# Mutating a minibinder against a cupin domain-containing protein

The surface this binder covers is a largely hydrophobic patch of helices and neighboring loops, rich in leucine, valine and proline and edged with charged residues. It belongs to a cupin domain-containing protein from Actinomycetota. All structures and outcomes here were predicted computationally, and none was tested by experiment.

Target sequence: MAELNQTIANSQTGQRMEFVELRPELLRIDSLNPPTPEREPTHVHPRQESGAEVISGALVFEVDGVERRLAAGESIAIPAGTPHRFWNPGEEDAHSVQFFRPALDIAAFFETYFELVRRGELNRKGELPLLRLAAMVPEFSDEIRPTSPPWPLVRAMTIVLGPVARRRGLEGRLAYRG

Starting binder sequence: MARFRDLSEEQKQKVARLARRVLLKGADDEDGSDEQMSEVLSVLRGLRIGASDDDIEAFSDYVRSQ

In silico complex, binder last:
Amino acid sequence: MAELNQTIANSQTGQRMEFVELRPELLRIDSLNPPTPEREPTHVHPRQESGAEVISGALVFEVDGVERRLAAGESIAIPAGTPHRFWNPGEEDAHSVQFFRPALDIAAFFETYFELVRRGELNRKGELPLLRLAAMVPEFSDEIRPTSPPWPLVRAMTIVLGPVARRRGLEGRLAYRG
Amino acid sequence: MARFRDLSEEQKQKVARLARRVLLKGADDEDGSDEQMSEVLSVLRGLRIGASDDDIEAFSDYVRSQ
Repeated sequence: MAELNQTIANSQTGQRMEFVELRPELLRIDSLNPPTPEREPTHVHPRQESGAEVISGALVFEVDGVERRLAAGESIAIPAGTPHRFWNPGEEDAHSVQFFRPALDIAAFFETYFELVRRGELNRKGELPLLRLAAMVPEFSDEIRPTSPPWPLVRAMTIVLGPVARRRGLEGRLAYRG
Repeated sequence: MARFRDLSEEQKQKVARLARRVLLKGADDEDGSDEQMSEVLSVLRGLRIGASDDDIEAFSDYVRSQ
């Protein structure tokens, strides 16, 4: 379970998060994003407004296909259900405070994802194994969804493979142990 | 191309069995989740079944009901 002032890190990318406000109405994350040549997949938060205020460095957000660069002192708010992604294309770390309103269980999603990275479960393309994905999706479908493949197909996959994942003891929620 | 909801029960069962086989094979596959999901869509197209969002939703509902 995510806790106030907990720090987690993506051992593959060096991304760090500290949960600096953790209430049902609001999650705030002190976030450090090292430079990365790769962009994360586009996703949505179906029931949450999200965003960032950049403290130092810069981040690029792509929102509904439109890129916007945020420098220090700039901020962005992204409505629920809006496709987006962000990355640090620069040469220095980006420091930001990010938020999710309401919080839901998105902090637990980040814990789970960073723990799976720590366990080495991502393939060379940064993808989870299909069976792990089938365990994870039902746990966080209100918080985060990919925009590709189509959501109804993801849902069908979880119906077929969920029982298999359960029989093999694959959990959809993990505590970060790093 | 036929719509999934308009298929006979026998045809729906055949499509569902084939899709389950693809997904179950992929459960142990190292190729990653996106490739296996695309293969399911290709199965629908190969059977001359529409793969619109509505078709995929009807298929998903059918699988859930079984």

The binder had 66 residues and met the target with three helices. Helix 1 lay against target M157, V160 and L161, helix 2 against L130, P149 and L153, and helix 3 along the stretch from P152 to I159. Each candidate was made from the best design so far, called the reference, and compared with it. Mutations always refer to the binder.

## Candidate 1: L23A/D28Q

Following L23A/D28Q, the binder was predicted to bind more weakly. In helix 1, L23 had packed against target M157, V160 and L161, while D28 formed a salt bridge with target R168. The candidate could not be placed reliably on the target. Alanine removes most of a hydrophobic side chain and glutamine removes a charge, so either could have been responsible.

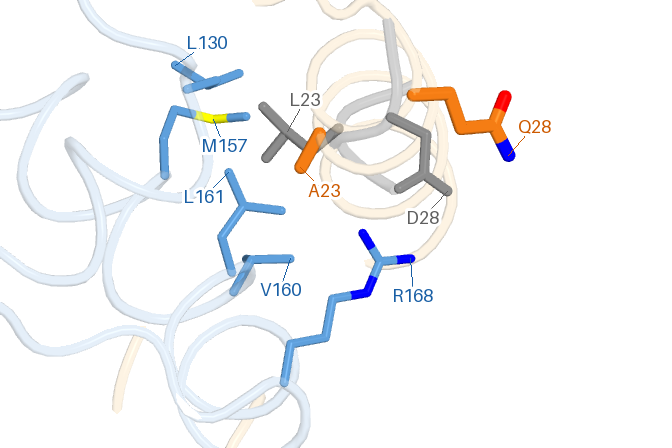
L23A/D28Q near target M157, V160, L161 and R168, with old side chains in gray, new ones in orange and target residues in blue. Dashes in these pictures mark polar contacts in a single prediction; the description keeps to bonds found in a majority of the models.

## Candidate 2: L24Y/G26S

Versus the reference, L24Y/G26S was probably the weaker binder. Both positions lie in helix 1, where L24 had rested on target L161 and G26 had only grazed target L130. No dependable binding geometry emerged. Both mutations add bulk and a hydroxyl beside hydrophobic residues, but their effects could not be separated.

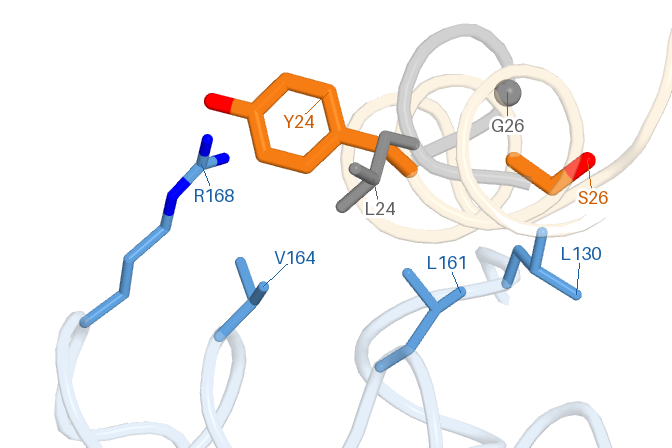
L24Y/G26S, overlaid on the reference pose, near target L130, L161, V164 and R168.

## Candidate 3: R20K/L24F/D28E

With R20K/L24F/D28E in place, the modelled engagement of the target was worse. The original helix 1 residues had contacted target V160, L161 and R168, respectively, and the candidate's placement was uncertain. Every mutation preserved charge or hydrophobicity, which suggests that shape also mattered somewhere along this helix.

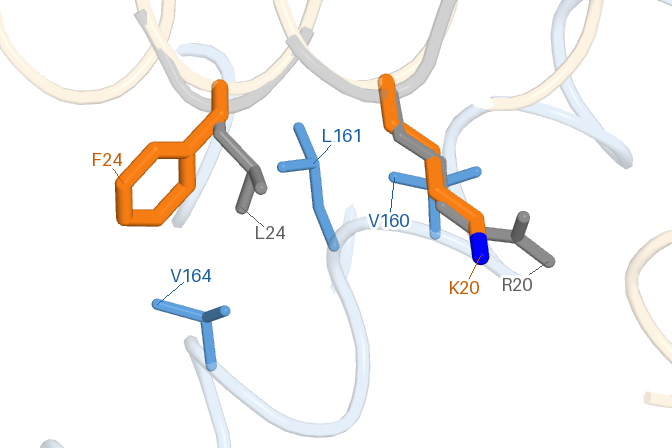
L24F and R20K beside target V160, L161 and V164.

## Candidate 4: R20K

Relative to the reference, R20K alone left the predicted association about the same. Lysine packed on target V160 as arginine had, plausibly because both offer a long hydrocarbon stem. A salt bridge also appeared between binder D61 and target R155, without evident benefit. R20K was thus unlikely to explain the previous loss by itself. The starting design remained the reference.

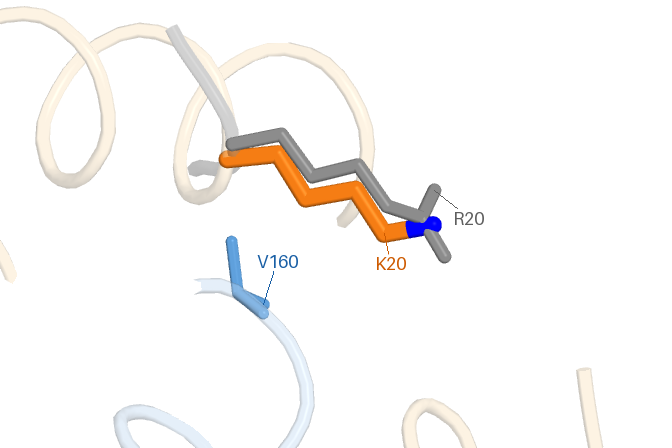
R20K next to target V160.

## Candidate 5: D34S

When D34S was set against the reference, its computed binding was superior. D34, in helix 2, had held a negative charge close to target E127, whereas serine formed a hydrogen bond with that glutamate. Exchanging repulsion for a favorable polar contact probably accounted for the gain. This candidate became the reference.

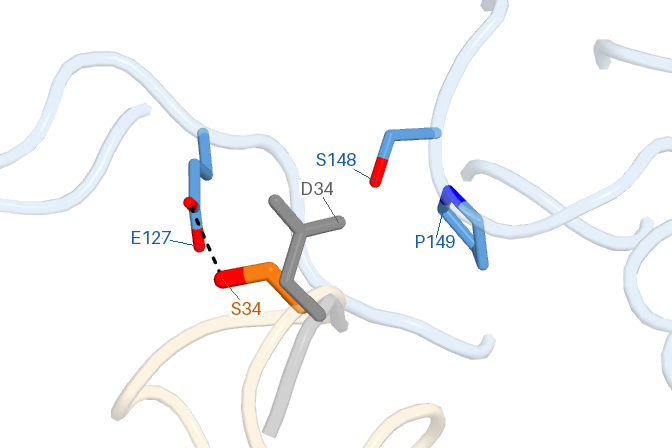
D34S with target E127, S148 and P149.

## Candidate 6: S33R

Our model suggested that S33R severely hindered recognition of the target. In the reference, this helix 2 serine had hydrogen-bonded to the backbone of target L128, used its own backbone to bond with E127, and touched L130. With arginine, no convincing complex was obtained. A long, charged side chain may have been hard to accommodate among the target's leucines.

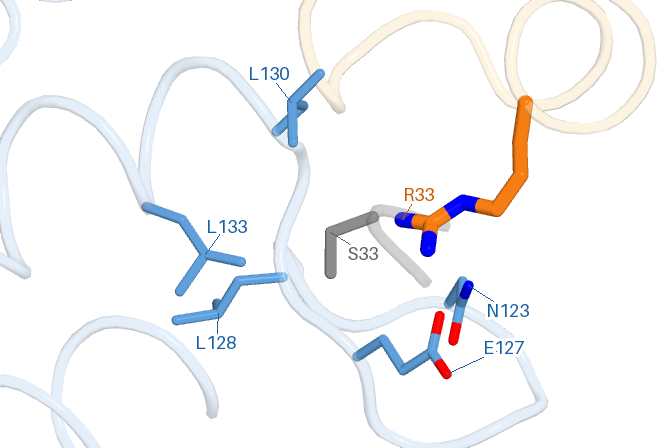
S33R, superimposed on the reference pose, near target N123, E127, L128, L130 and L133.

## Candidate 7: L23T/D31N/S34N

After L23T/D31N/S34N, the binder was expected to bind far more weakly. L23 had covered target M157, V160 and L161, the backbone of binder loop residue D31 had bonded to target N123, and S34 had bonded to target E127. The candidate had no well-defined position. Putting a small, polar threonine on a hydrophobic patch was one plausible cause, although the asparagines could also have contributed.

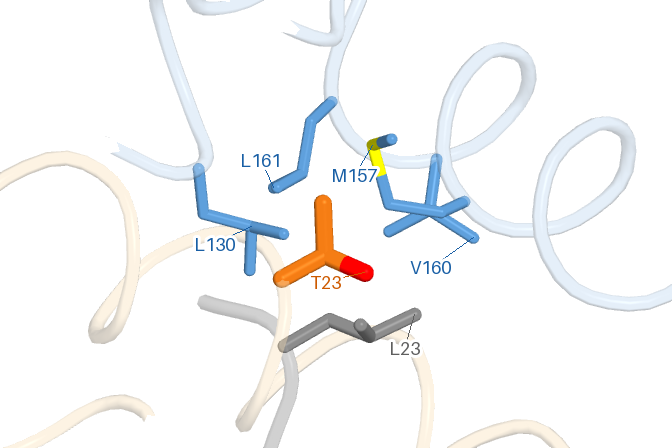
L23T, laid onto the reference pose, facing target L130, M157, V160 and L161.

## Candidate 8: L24W/V63K

Compared with the reference, L24W/V63K was probably a much weaker binder. L24 had contacted target L161, and V63 in helix 3 had contacted target I159. The new arrangement could not be predicted with confidence. Tryptophan may have crowded the first site, or lysine may have brought unwelcome charge to the second, not far from target R155.

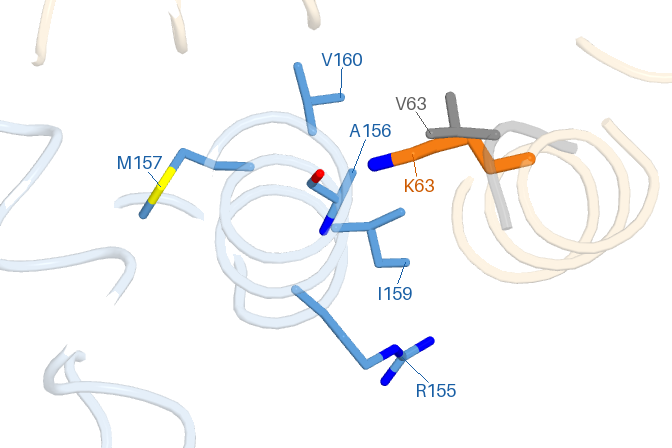
V63K, overlaid on the reference pose, near target R155, A156, I159 and V160.

## Candidate 9: R20N

With R20N, predicted engagement of the target was far worse. Arginine had leaned on target V160, but the asparagine variant gave no trustworthy complex. Since lysine had been tolerated, the position appeared to need a long side chain, a positive charge, or both.

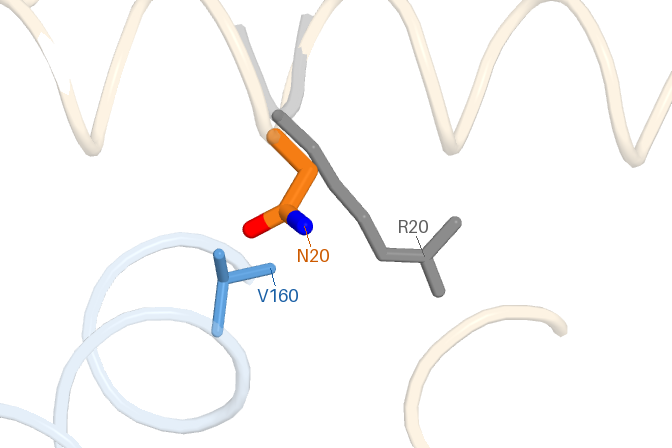
R20N beside target V160.

## Candidate 10: Q36A/I56H

Relative to the reference, Q36A/I56H strengthened the modelled association. In helix 2, alanine kept only a trace of the glutamine's contact with target L130. In helix 3, histidine packed against target P150, P152 and L153, as isoleucine had. Elsewhere, binder F59 gained contact with target L153 and binder S60 hydrogen-bonded to target R155, while binder M37 and V40 lost touch with target V154 and L153, respectively.

Flat rings often pack well against proline, and alanine favors helices, but neither mutation was tested alone. Both were carried into the new reference.

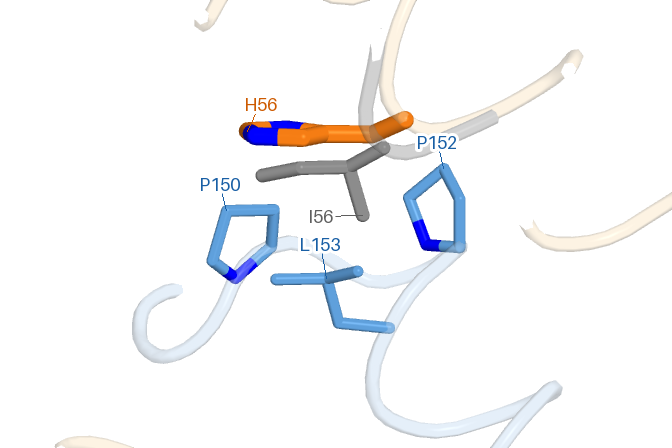
I56H against target P150, P152 and L153.

## Candidate 11: R20D

Measured against the reference in the model, R20D bound far worse. Where arginine had packed on target V160, aspartate left the complex without a reliable structure. Like asparagine, it is short and lacks a positive charge, so the result supported the same inference without distinguishing length from charge.

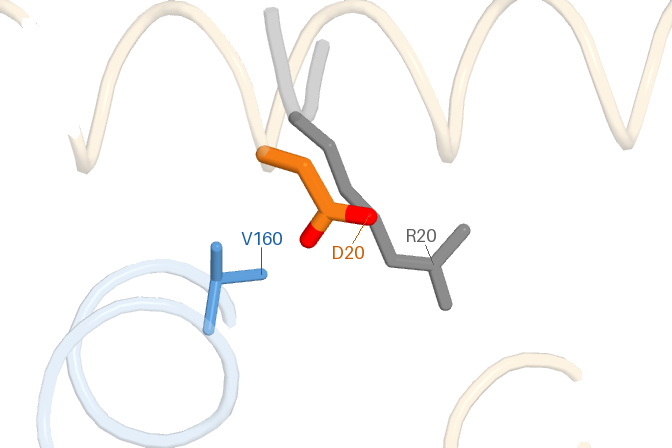
R20D, superimposed on the reference pose, beside target V160.

## Candidate 12: S60L

The model indicated that S60L enhanced recognition of the target. This helix 3 serine had touched target P152 and hydrogen-bonded to its backbone and to R155. Leucine instead packed against P152, R155 and A156. Binder V63 also gained contact with target A156, while binder E57 lost a salt bridge with target R155. Broader hydrophobic packing apparently outweighed the exposed polar interactions given up, and S60L joined the reference.

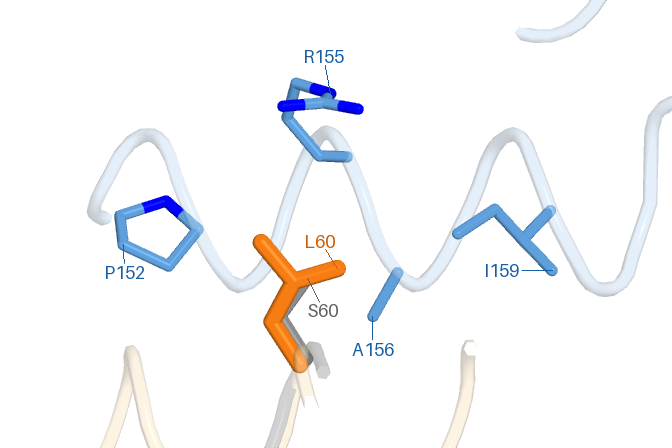
S60L among target P152, R155, A156 and I159.

## Candidate 13: L41I

Following L41I, the binder was predicted to bind more strongly. This helix 2 position packed on target L153 both before and after, so the contacts did not explain the gain. Isoleucine branches closer to the backbone and may simply have fitted better. The mutation was kept.

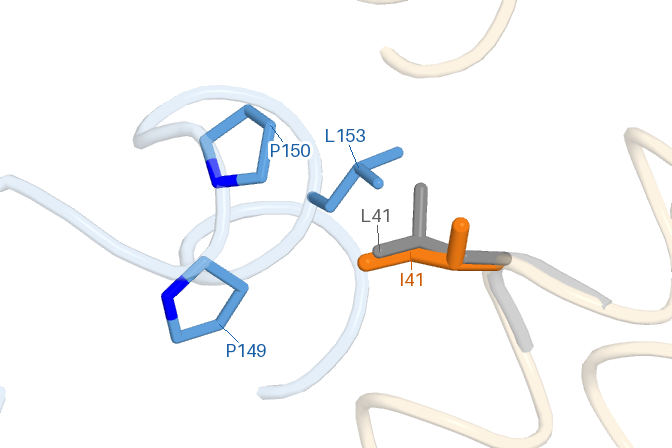
L41I near target P149, P150 and L153.

## Candidate 14: R20K/S33L/M37L

Versus the reference, R20K/S33L/M37L was probably the stronger binder. K20 retained the contact with target V160. L33 gave up the serine's contacts with target L128 and L130 and packed against L133, P149 and V154. L37 kept the methionine's contacts with target P149 and L153, left L130 and M157, and added V154. The backbone of binder D31 gained a hydrogen bond with the backbone of target L130, while binder S34 lost its bonds to target E127 and binder A27 lost contact with target L161.

Helix 2 appeared to have traded polar contacts for hydrophobic ones. R20K had been neutral in an earlier design, which pointed toward the leucines, though neither was isolated. All three mutations were carried forward.

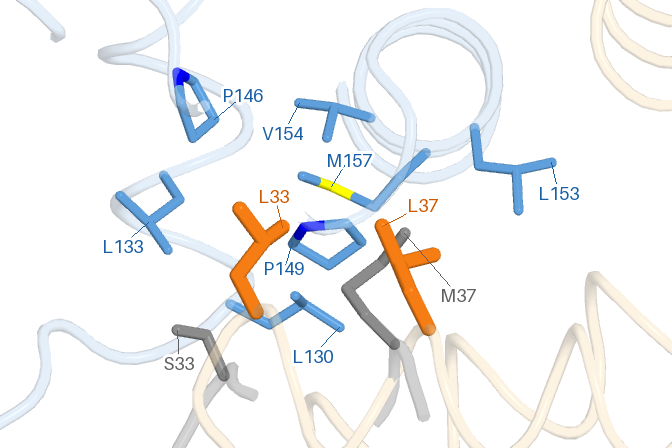
S33L and M37L with target L130, L133, P149, L153, V154 and M157.

## Candidate 15: L24F/R64A

With L24F/R64A in place, the target was expected to be engaged much less well. L24 had packed on target L161, and R64 in helix 3 had packed on target I159 while sitting near the like charge of R155. No credible placement was found. Any relief of that repulsion was apparently outweighed by lost packing, the new aromatic ring, or both.

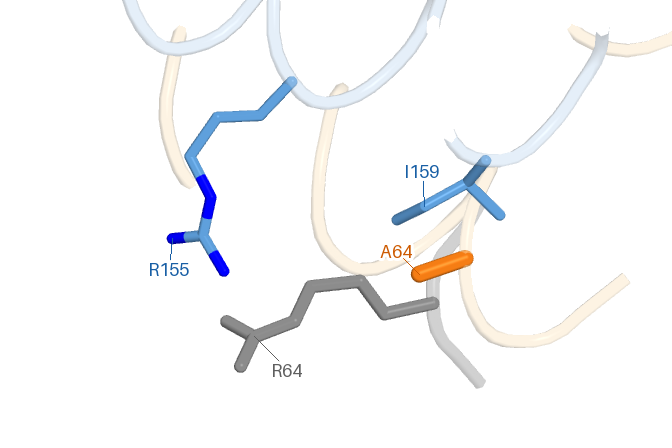
R64A, laid onto the reference pose, near target R155 and I159.

## Candidate 16: L24F

Relative to the reference, L24F alone greatly weakened the predicted association. Leucine had fitted against target L161, whereas phenylalanine left the binder's position unresolved. This mutation was therefore enough to account for the previous loss, leaving the effect of R64A unknown. Every candidate with an aromatic residue here had fared worse, suggesting that a rigid ring did not fit.

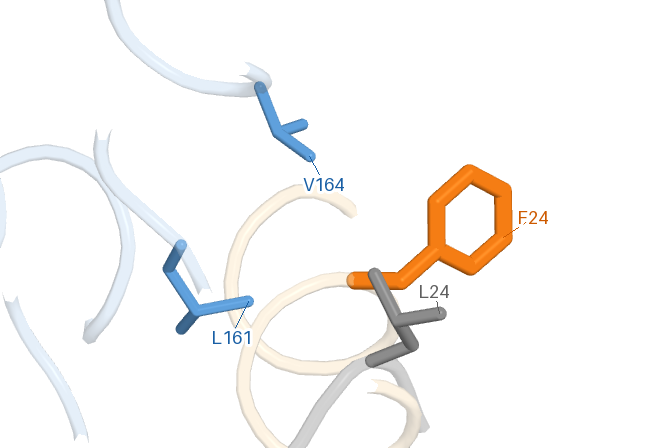
L24F, overlaid on the reference pose, beside target L161 and V164.

## Candidate 17: G26A

Set against the reference, G26A showed markedly inferior computed binding. Glycine had just brushed target L130, and alanine made no consistent target contact. Binder L33 gained contact with target L130, but binder loop residues E30 and D31 lost their backbone hydrogen bonds to target N123 and L130. Even a methyl group near the end of helix 1 may have displaced the following loop, which would also fit the loss with the G26S-containing candidate.

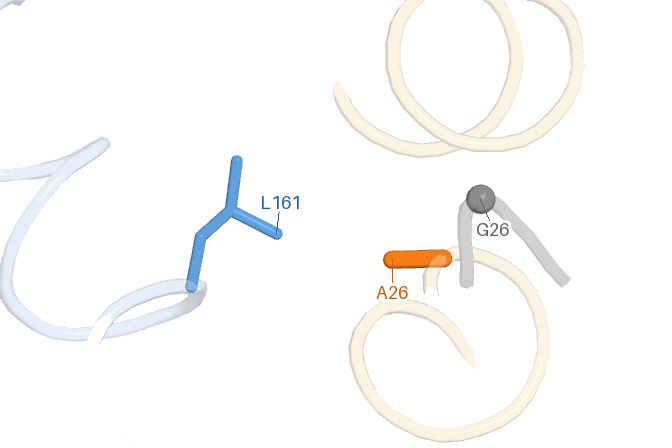
G26A near target L161, with the previous binder laid onto the new pose.

## Candidate 18: L23Y

Our model suggested that L23Y strongly hindered recognition of the target. Leucine had nestled against target M157, V160 and L161, while the tyrosine variant could not be positioned with any certainty. Together with the losses in candidates carrying alanine or threonine here, this suggested a site suited to a medium-sized aliphatic side chain.

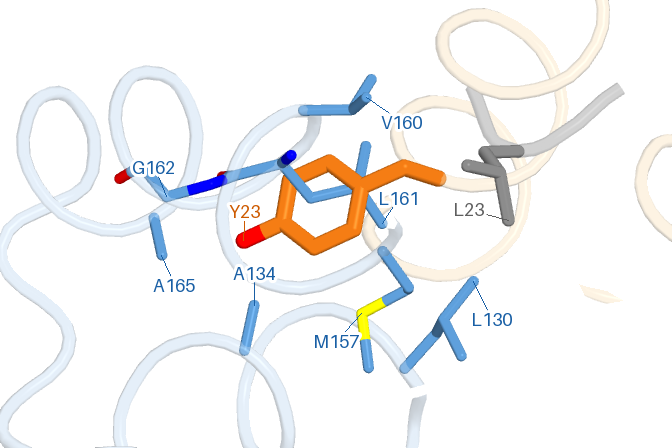
L23Y, superimposed on the reference pose, near target L130, M157, V160 and L161.

## The resulting design

The best design was candidate 14, which differed from the start by R20K/S33L/D34S/Q36A/M37L/L41I/I56H/S60L. Its interface was modelled with confidence, and it was predicted to bind far better than the starting binder.

Final binder sequence: MARFRDLSEEQKQKVARLAKRVLLKGADDEDGLSEALSEVISVLRGLRIGASDDDHEAFLDYVRSQ

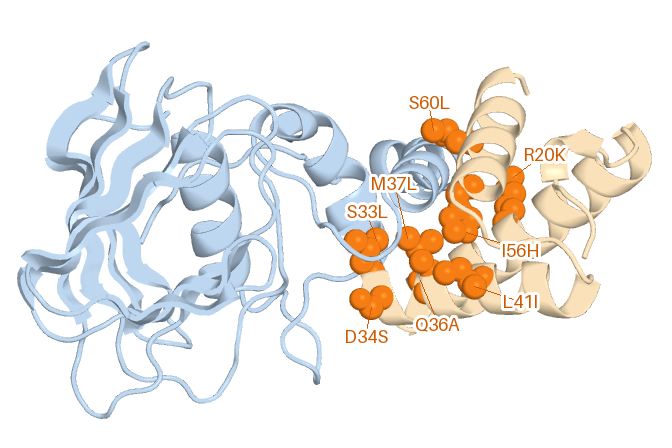
The final complex, with the target in pale blue, the binder in pale orange and the side chains that differ from the start as orange spheres.

## What this target wants from a binder

The predictions favored closely fitted hydrophobic side chains. On helix 1, that meant leucines at positions 23 and 24 against the target's M157, V160 and L161 patch, a long, positive residue at 20, and glycine at 26. Binder D28 kept its salt bridge with target R168, though its importance was never tested alone.

On helix 2, the favored design placed L33, L37 and I41 across target L133, P149, L153 and V154, with a small, uncharged residue at 34. On helix 3, the predictions preferred leucine to serine at 60, against target P152, R155 and A156. Binder H56 and F59 covered target L153, and binder V63 rested on target I159.

The predictions argued against aromatic rings at binder positions 23 and 24, short polar residues at 20, added bulk at 26, arginine at 33, and aspartate at 34 beside target E127.